# Nanobody mutations at the interface with the acetolactate synthase 2 regulatory subunit

The target was the acetolactate synthase 2 regulatory subunit from Gammaproteobacteria.

Target sequence: MQQYQLVITANRRPETLERLLRVVRHRGFEVISLHSETQEKTLHLQLKVQSEREVELLINQLVKLPDVLDLH

Starting nanobody, numbered sequentially: QVQLQESGGGLVQAGGSLRLSCAASGNTDNIGMMGWYRQAPGKEREFVASISSSLNTYYADSVKGRFTISRDNAKNTVYLQMNSLKPEDTAVYYCAVKVSPDSYDDEEAVYWGQGTQVTVSS

In silico complex, binder last:
Amino acid sequence: MQQYQLVITANRRPETLERLLRVVRHRGFEVISLHSETQEKTLHLQLKVQSEREVELLINQLVKLPDVLDLH
Amino acid sequence: QVQLQESGGGLVQAGGSLRLSCAASGNTDNIGMMGWYRQAPGKEREFVASISSSLNTYYADSVKGRFTISRDNAKNTVYLQMNSLKPEDTAVYYCAVKVSPDSYDDEEAVYWGQGTQVTVSS
């Protein structure tokens, strides 16, 4: 069981945060903490997740989302 | 509006190398993630690699260690260096570019190239 910190920049759409969190849940990761801020055109998300799975599985799914512009 | 032009595909023997390029033109001021997807006949399009404007890179497991993605932000061009190619890498490779539109209702977030064929013979 390991914890991972992800920082995501995404397009600011009404459904963006829910869509990101749905992917996290669907891939078997538990959200431990979440901080989000909106800017003019973007959503900035700091997300700490926990799972027995490798985080690369989650990252590869998140970067496929059309609105995800950066992830680290 | 963003237009994408891929190049660099072709026929290569297994174990060989190819380098793909994709140049973006048009309204390129808001380009974020650039990347590559591929589609083999009878299969769904699959993720290969992507790179953010901050140069963070992401790879599908099937290509890690063999493929390297890079970009030149001044030229709005993304590259995919493909080494140790295998017959299962045979596909049409598509460039994809994510943009941050002026309004969330106005423009598509993702633009696609027309694709370039990569064929790896055994």
């Amino acid at each position: 069981m390991q914890q991972y910190q992800l920082v995501i920049t995404a397009n600011r759409r009404p459904e963006t945060l829910e869509r990101l969190l749905r992917v996290v849940r669907h891939r078997g990761f538990e959200v431990i903490s979440l901080h989000s801020e909106t800017q003019e055109k973007t959503l900035h998300l700091q997300l700490k997740v926990q799972s027995e799975r490798e985080v690369e599985l989650l990252i590869n799914q998140l970067v496929k989302l059309p609105d995800v512009l950066d992830l680290h | 509006q963003v237009q994408l032009q891929e190049s660099g595909g072709g026929l290569v023997q297994a174990g060989g190398s190819l380098r793909l390029s994709c140049a973006a033109s048009g309204n390129t001021d808001n380009i974020g993630m650039m990347g590559w997807y591929r589609q083999a006949p009878g299969k769904e399009r699959e993720f290969v690699a992507s790179i953010s404007s901050s140069l963070n890179t992401y790879y599908a497991d099937s290509v890690k260690g063999r493929f390297t993605i890079s970009r030149d932000n001044a030229k709005n061009t993304v590259y995919l260096q493909m080494n140790s190619l295998k017959p299962e890498d045979t596909a049409v490779y598509y460039c994809a570019v994510k943009v941050s539109p002026d309004s969330y209702d106005d423009e598509e977030a993702v633009y696609w190239g027309q694709g370039t064929q990569v064929t790896v013979s055994s």

All structures and effects on binding were computed, not measured, and may be mistaken.

## The contacts around target D67 and L71

Step 1 introduced A109R in the binder's CDR3, where alanine only grazed target N11, R13, P66 and D67. Binding after A109R was predicted to be stronger. The arginine packed against R13 and D67 and formed a salt bridge with D67, which probably outweighed repulsion from the like-charged R13. This variant became the working design.

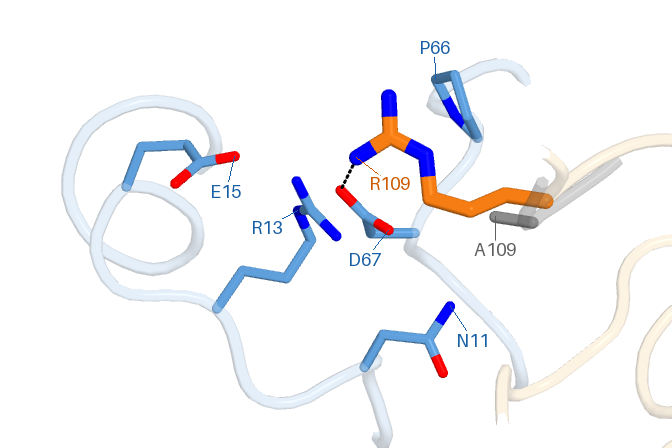
A109R beside target R13, P66 and D67, with the old side chain in gray, the new one in orange and target residues in blue. Only one of the repeated predictions is pictured each time, with dashes for its possible hydrogen bonds; some don't hold up in repeat predictions, and the text doesn't count them.

Step 2 combined Y58M in CDR2 with R109H. Y58 had packed against target I59, V63 and L71 and hydrogen-bonded to the L71 backbone, while R109 held the bridge to D67. Predicted binding of the target deteriorated sharply, and no reliable complex emerged. Methionine lacks a polar ring and histidine is short and mostly neutral, so either could have been responsible. Both were dropped.

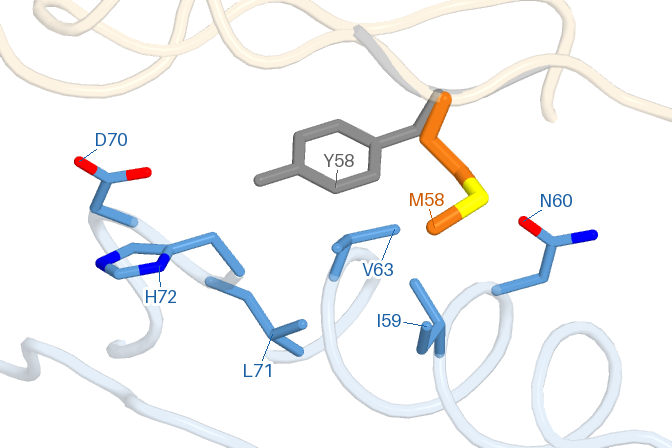
Y58M, laid onto the earlier design's pose, near target I59, V63 and L71.

Step 3 changed the same tyrosine alone, as Y58H. The variant gained predicted affinity. Histidine retained the packing and the hydrogen bond to the target's L71 backbone, and binder M33 newly packed against target D70. The smaller polar ring may have let neighboring residues settle more closely. Y58H joined the working design.

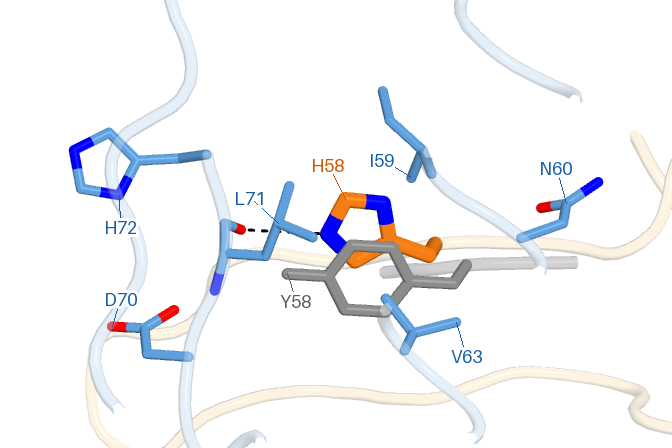
Y58H with target I59, V63, D70 and L71.

## The target's V63 to H72 stretch and neighboring N11

Step 4 paired S50N in CDR2 with K98N in CDR3. S50 had only brushed target V63, whereas K98 hydrogen-bonded to the backbone of target V63, L65 and V68 and rested against P66. Modelled binding after the pair was stronger. N50 packed against V63 and hydrogen-bonded to its backbone, and N98 bonded to the backbone of P66 and V68. Binder M33 gained contact with target V68, while H58 lost target I59. Amides plausibly suit this exposed backbone, although neither mutation could be credited separately. Both were carried forward.

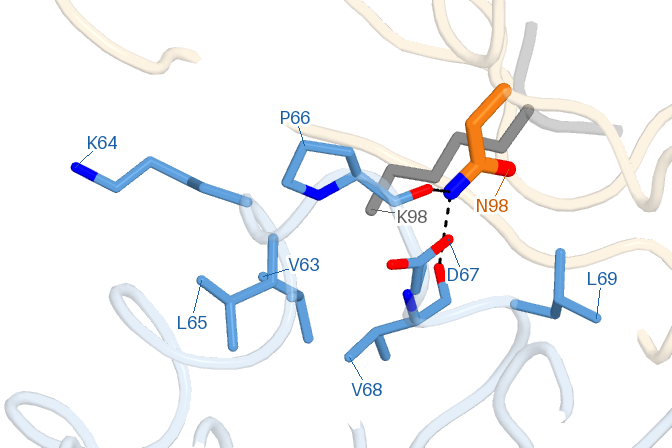
K98N beside the target segment from V63 to L69.

Step 5 made N56I in CDR2 together with N98S. N56 had hydrogen-bonded to target D70 and packed against H72, and N98 held its two backbone bonds. Computed binding of the target deteriorated greatly, with no dependable pose. Isoleucine has no side-chain donor for D70, and serine may be too short to replace the amide. The working design was unchanged.

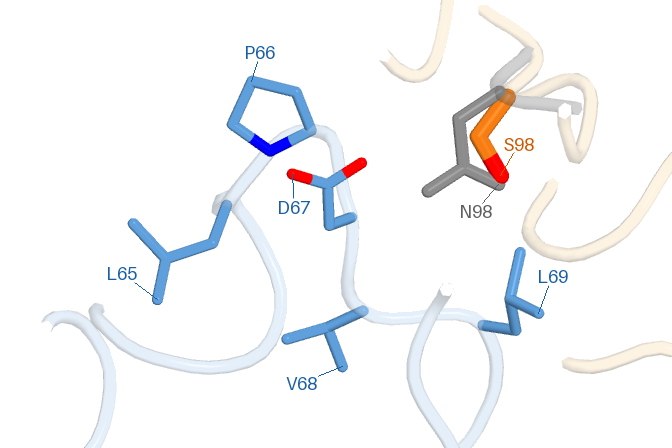
N98S, laid onto the earlier design's pose, beside target P66 and V68.

Step 6 combined G32A in CDR1 with S100A in CDR3. G32 had lightly touched target L69, and S100 hydrogen-bonded to target N11. The variant lost much predicted affinity. Both alanines packed against L69, but the bonds from binder S100 and V99 to N11 disappeared. M33 also lost target V68, and N98 exchanged its bond to target P66 for one to L65. The added nonpolar contact apparently did not compensate, and the pair was discarded.

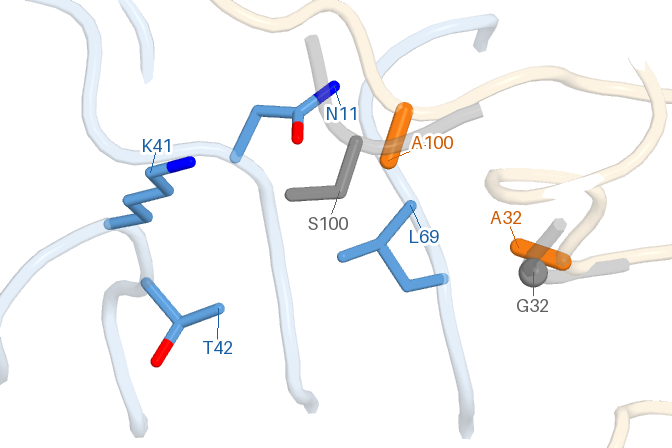
S100A and G32A with target N11, K41, T42 and L69.

Step 7 restored tyrosine with H58Y, replacing a histidine that packed against target V63 and L71 and bonded to the L71 backbone. Binding after H58Y was predicted to be weaker. Tyrosine kept those contacts, reached target I59 and added a hydrogen bond to D70, but binder M33 lost its packing with D70 and N56 lost H72. The larger ring seemed to gain contacts at its neighbors' expense, consistent with step 3. Histidine stayed.

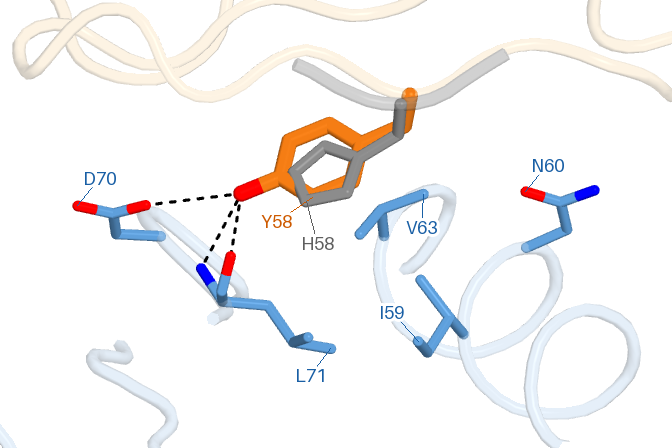
H58Y among target I59, V63, D70 and L71.

Step 8 introduced P101L and Y104D in CDR3. The proline had made marginal contact with target N11 and K41, and the tyrosine with target R12. Modelled binding of the target deteriorated. L101 packed against N11 and R13 and bonded to N11 through its backbone, while D104 found no stable partner despite the nearby arginines. Binder S100 lost its bond to N11, and R109 its packing with R13. Removing the proline may have reshaped the loop, though its effect was not isolated. Neither mutation was kept.

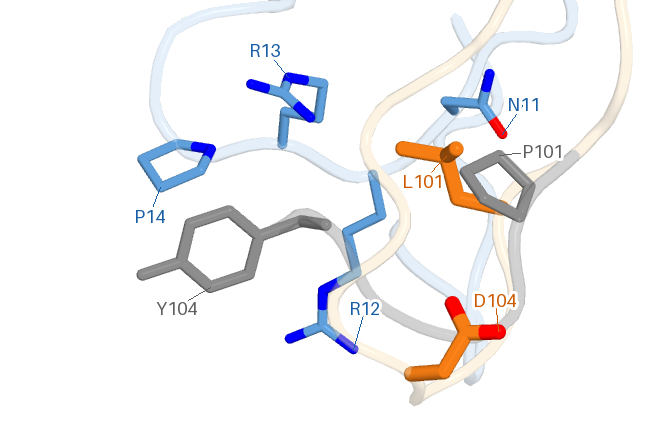
P101L and Y104D near target N11, R12, R13 and P14.

Step 9 combined G32A, at the glycine grazing target L69, with H58Y, at the histidine against target V63 and L71. The variant suffered a large loss of predicted affinity and was set aside. A32 packed against L69 and Y58 behaved as in step 7, but binder M33 lost target V68 and L69, and N56 lost H72. Because the penalty exceeded that of H58Y alone, the added methyl at position 32 probably contributed, perhaps by displacing M33.

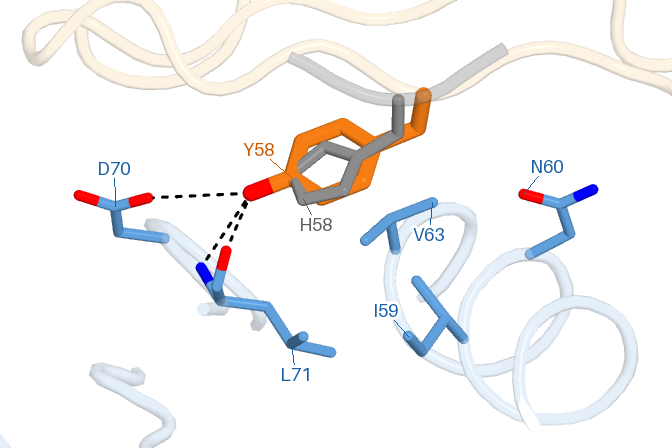
H58Y shown with target I59, N60, V63, D70 and L71.

Step 10 tested M33I in CDR1, where methionine lay across target V63, V68, L69 and D70. Predicted binding after M33I was weaker. Isoleucine reached only V68 and L69, although binder H58 regained target I59. A shorter, branched side chain probably could not span the surface covered by the flexible methionine, which was retained.

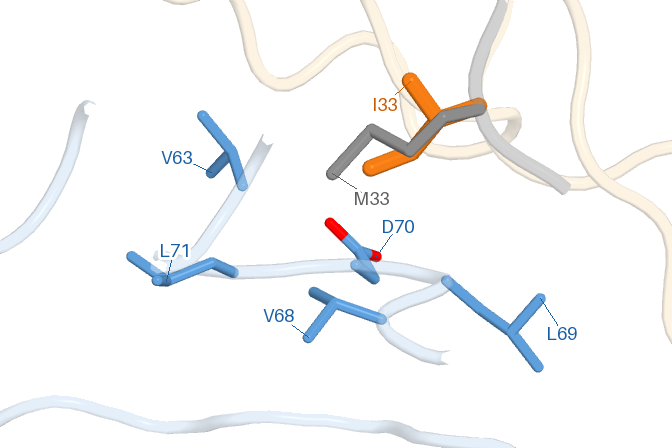
M33I against target V63, V68, L69 and D70.

Step 11 made S100A alone, at the serine bonded to target N11. Computed binding of the target deteriorated. Alanine packed against target L69 and binder P101 against N11, but neither contact seemed to replace the hydroxyl's hydrogen bond. The loss was smaller than in step 6, again suggesting a separate cost for G32A. Serine was kept.

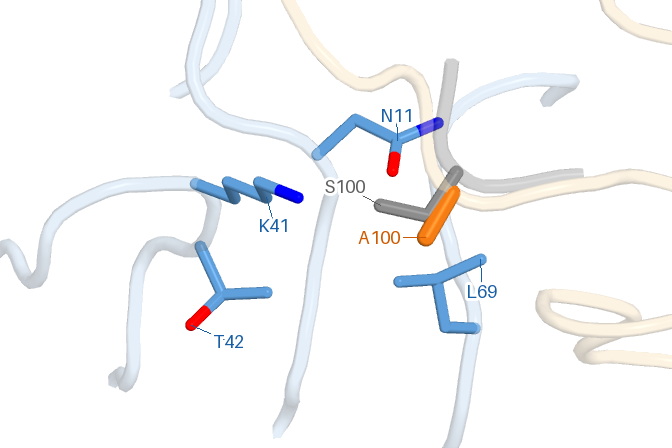
S100A between target N11 and L69.

Step 12 introduced N98G at the asparagine bonded to the backbone of target P66 and V68. The variant was predicted to lose affinity heavily, and it could not be placed reliably on the target. Glycine removes the amide and adds flexibility to CDR3, either of which could have undermined this attachment. N98 remained.

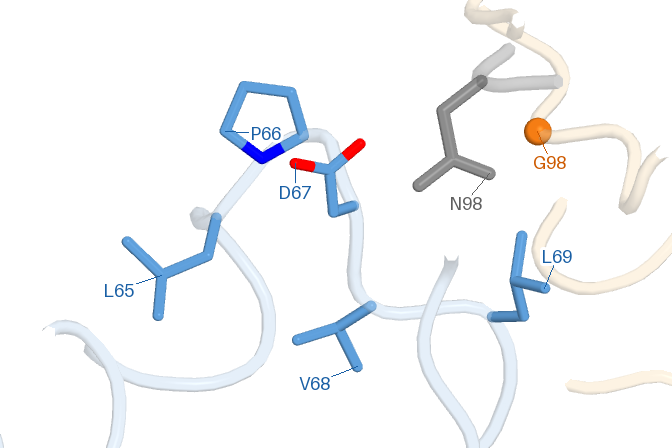
N98G beside the target segment from L65 to L69.

## The charged sites at target K41, D67 and D70

Step 13 paired D102L with Y104D in CDR3. D102 had formed a salt bridge with target K41, and Y104 only skimmed target R12. Binding after these mutations was predicted to be weaker. Leucine hardly contacted K41, D104 again had no lasting partner, and binder M33 lost target V68. Loss of the bridge was a plausible cause, but Y104D could also have contributed. Both were rejected.

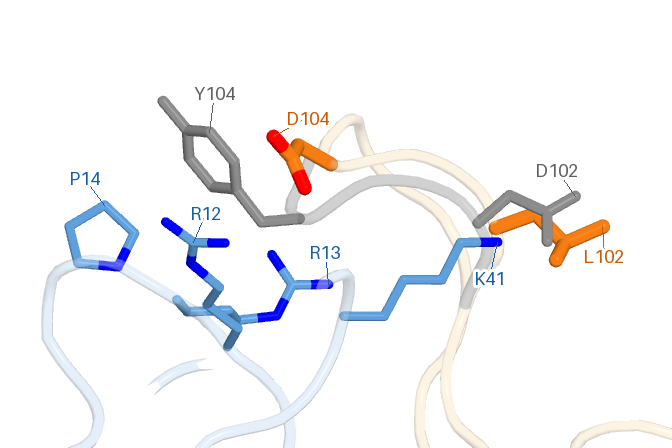
D102L and Y104D near target R12, R13 and K41.

Step 14 combined S54R in CDR2, where serine hydrogen-bonded to target D70, with N98D, where asparagine bound the backbone of target P66 and V68. Predicted binding of the target deteriorated severely, leaving no credible pose. Arginine complements D70 in charge but may have been too long, and aspartate cannot ordinarily donate hydrogen bonds to backbone carbonyls. The working design stood.

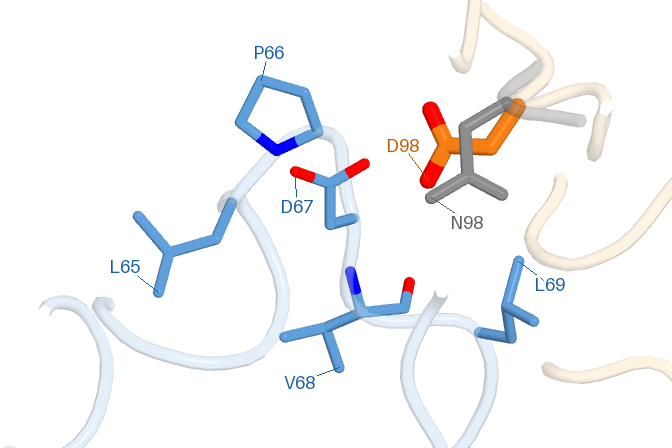
N98D, laid onto the earlier design's pose, near target P66, D67 and V68.

Step 15 made N56K alone, at the asparagine contacting target D70 and H72. The variant lost a great deal of predicted affinity, gave no trustworthy complex and was dropped. Placing a positive charge near D70 was not sufficient. The site probably depends on the reach and geometry of a compact amide, which isoleucine in step 5 also lacked.

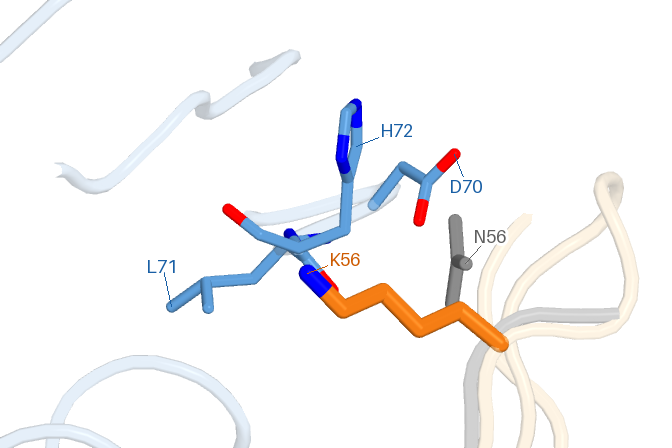
N56K, laid onto the earlier design's pose, beside target D70, L71 and H72.

Step 16 paired N98D with D105S in CDR3. N98 held the target backbone at P66 and V68, while D105 made only glancing contact with target R13. Modelled binding after the pair was far weaker, with no reliable pose, and neither was adopted. N98D was shared with step 14 and was the likelier cause, since it put a negative charge near backbone carbonyls and target D67. It was never tested alone, however.

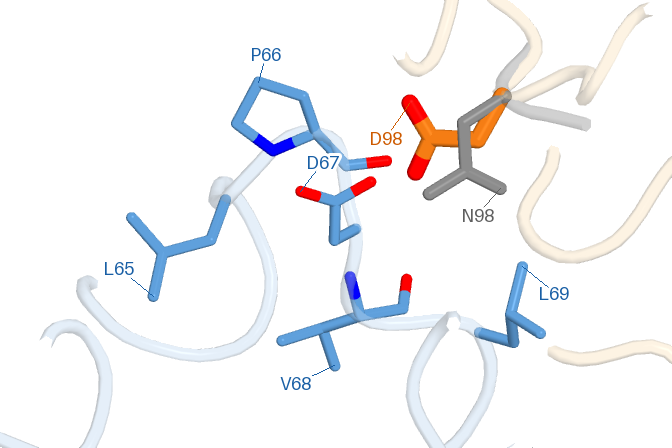
N98D, laid onto the earlier design's pose, with target L65 through L69.

Step 17 introduced S52T in CDR2 along with Y104D. S52 had both packed against and hydrogen-bonded to target D70, whereas Y104 lay just within reach of target R12. Computed binding of the target deteriorated drastically, and the pose was uncertain. Earlier variants carrying Y104D had kept a defined pose, which pointed tentatively to crowding by threonine's extra methyl. Both mutations were discarded.

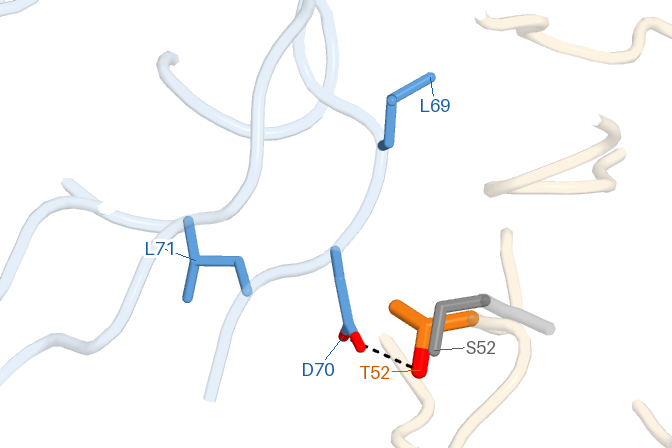
S52T next to target L69, D70 and L71.

Step 18 combined H58I with R109I. The histidine had contacted target V63 and L71, and the arginine bridged to target D67 while lying near the positive R13 and R19. The variant lost much of its predicted affinity, yielded no convincing complex and was not retained. Isoleucine can supply neither the ring's hydrogen bond nor the salt bridge. As in step 2, the two losses could not be separated.

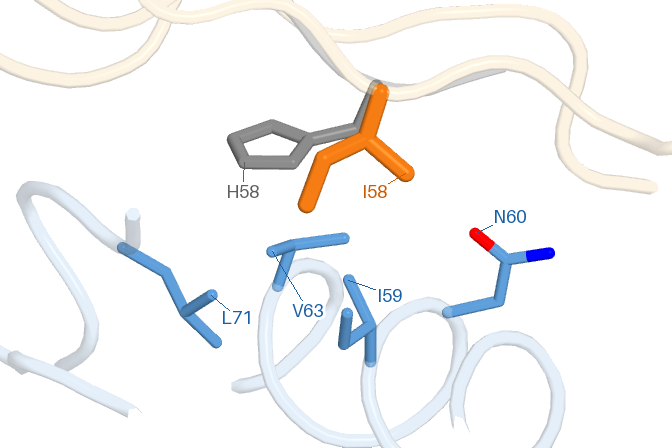
H58I, laid onto the earlier design's pose, near target I59, V63 and L71.

Step 19 tested S54F at the serine hydrogen-bonded to target D70. Binding after S54F was predicted to be much weaker, and no dependable pose was found. Phenylalanine removed the hydroxyl and added bulk beside a carboxylate. Together with step 14, this suggested that the position needs a small polar residue, and serine stayed.

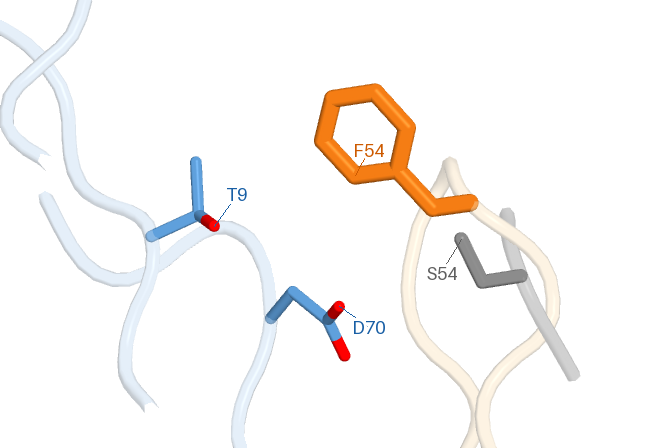
S54F near target T9 and D70.

## The interface as a whole

The best design was the one reached in step 4, carrying S50N, Y58H, K98N and A109R. Its predicted binding was far stronger than that of the starting nanobody, and its interface was modelled with confidence.

Final design: QVQLQESGGGLVQAGGSLRLSCAASGNTDNIGMMGWYRQAPGKEREFVANISSSLNTHYADSVKGRFTISRDNAKNTVYLQMNSLKPEDTAVYYCAVNVSPDSYDDEERVYWGQGTQVTVSS

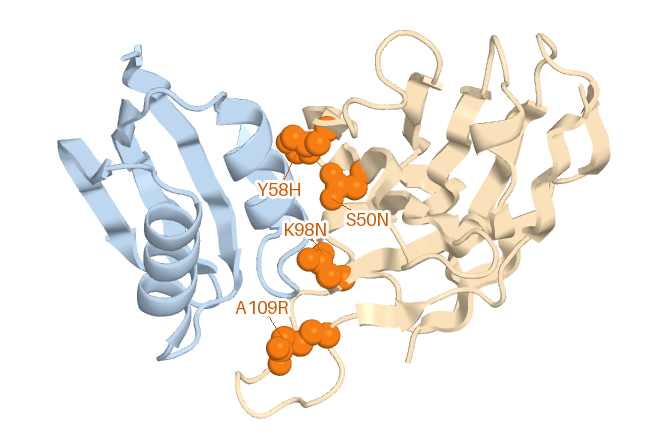
The final complex, with the target in pale blue, the binder in pale orange and side chains that differ from the start as orange spheres.

The predictions favored a binder that met the target's V63 to H72 stretch with compact polar side chains. Binder S52, S54 and N56 shared hydrogen bonds to target D70, while N50, N98 and H58 bonded to the target backbone, with histidine preferred over tyrosine at position 58. Flexible M33, next to G32, provided broad packing, supported by F47 against target K64 and V110 against target P66. At the edges, the favored arrangement kept the S100 hydroxyl on target N11, R109 paired with target D67 and, less certainly, D102 paired with target K41.

The predictions argued against bulky or long charged residues around target D70, shortening M33, enlarging G32, and stripping the amide from N98 or replacing it with an acid. Added nonpolar contact did not make up for lost hydrogen bonds, and a residue's new contacts were a poor guide when its neighbors lost theirs.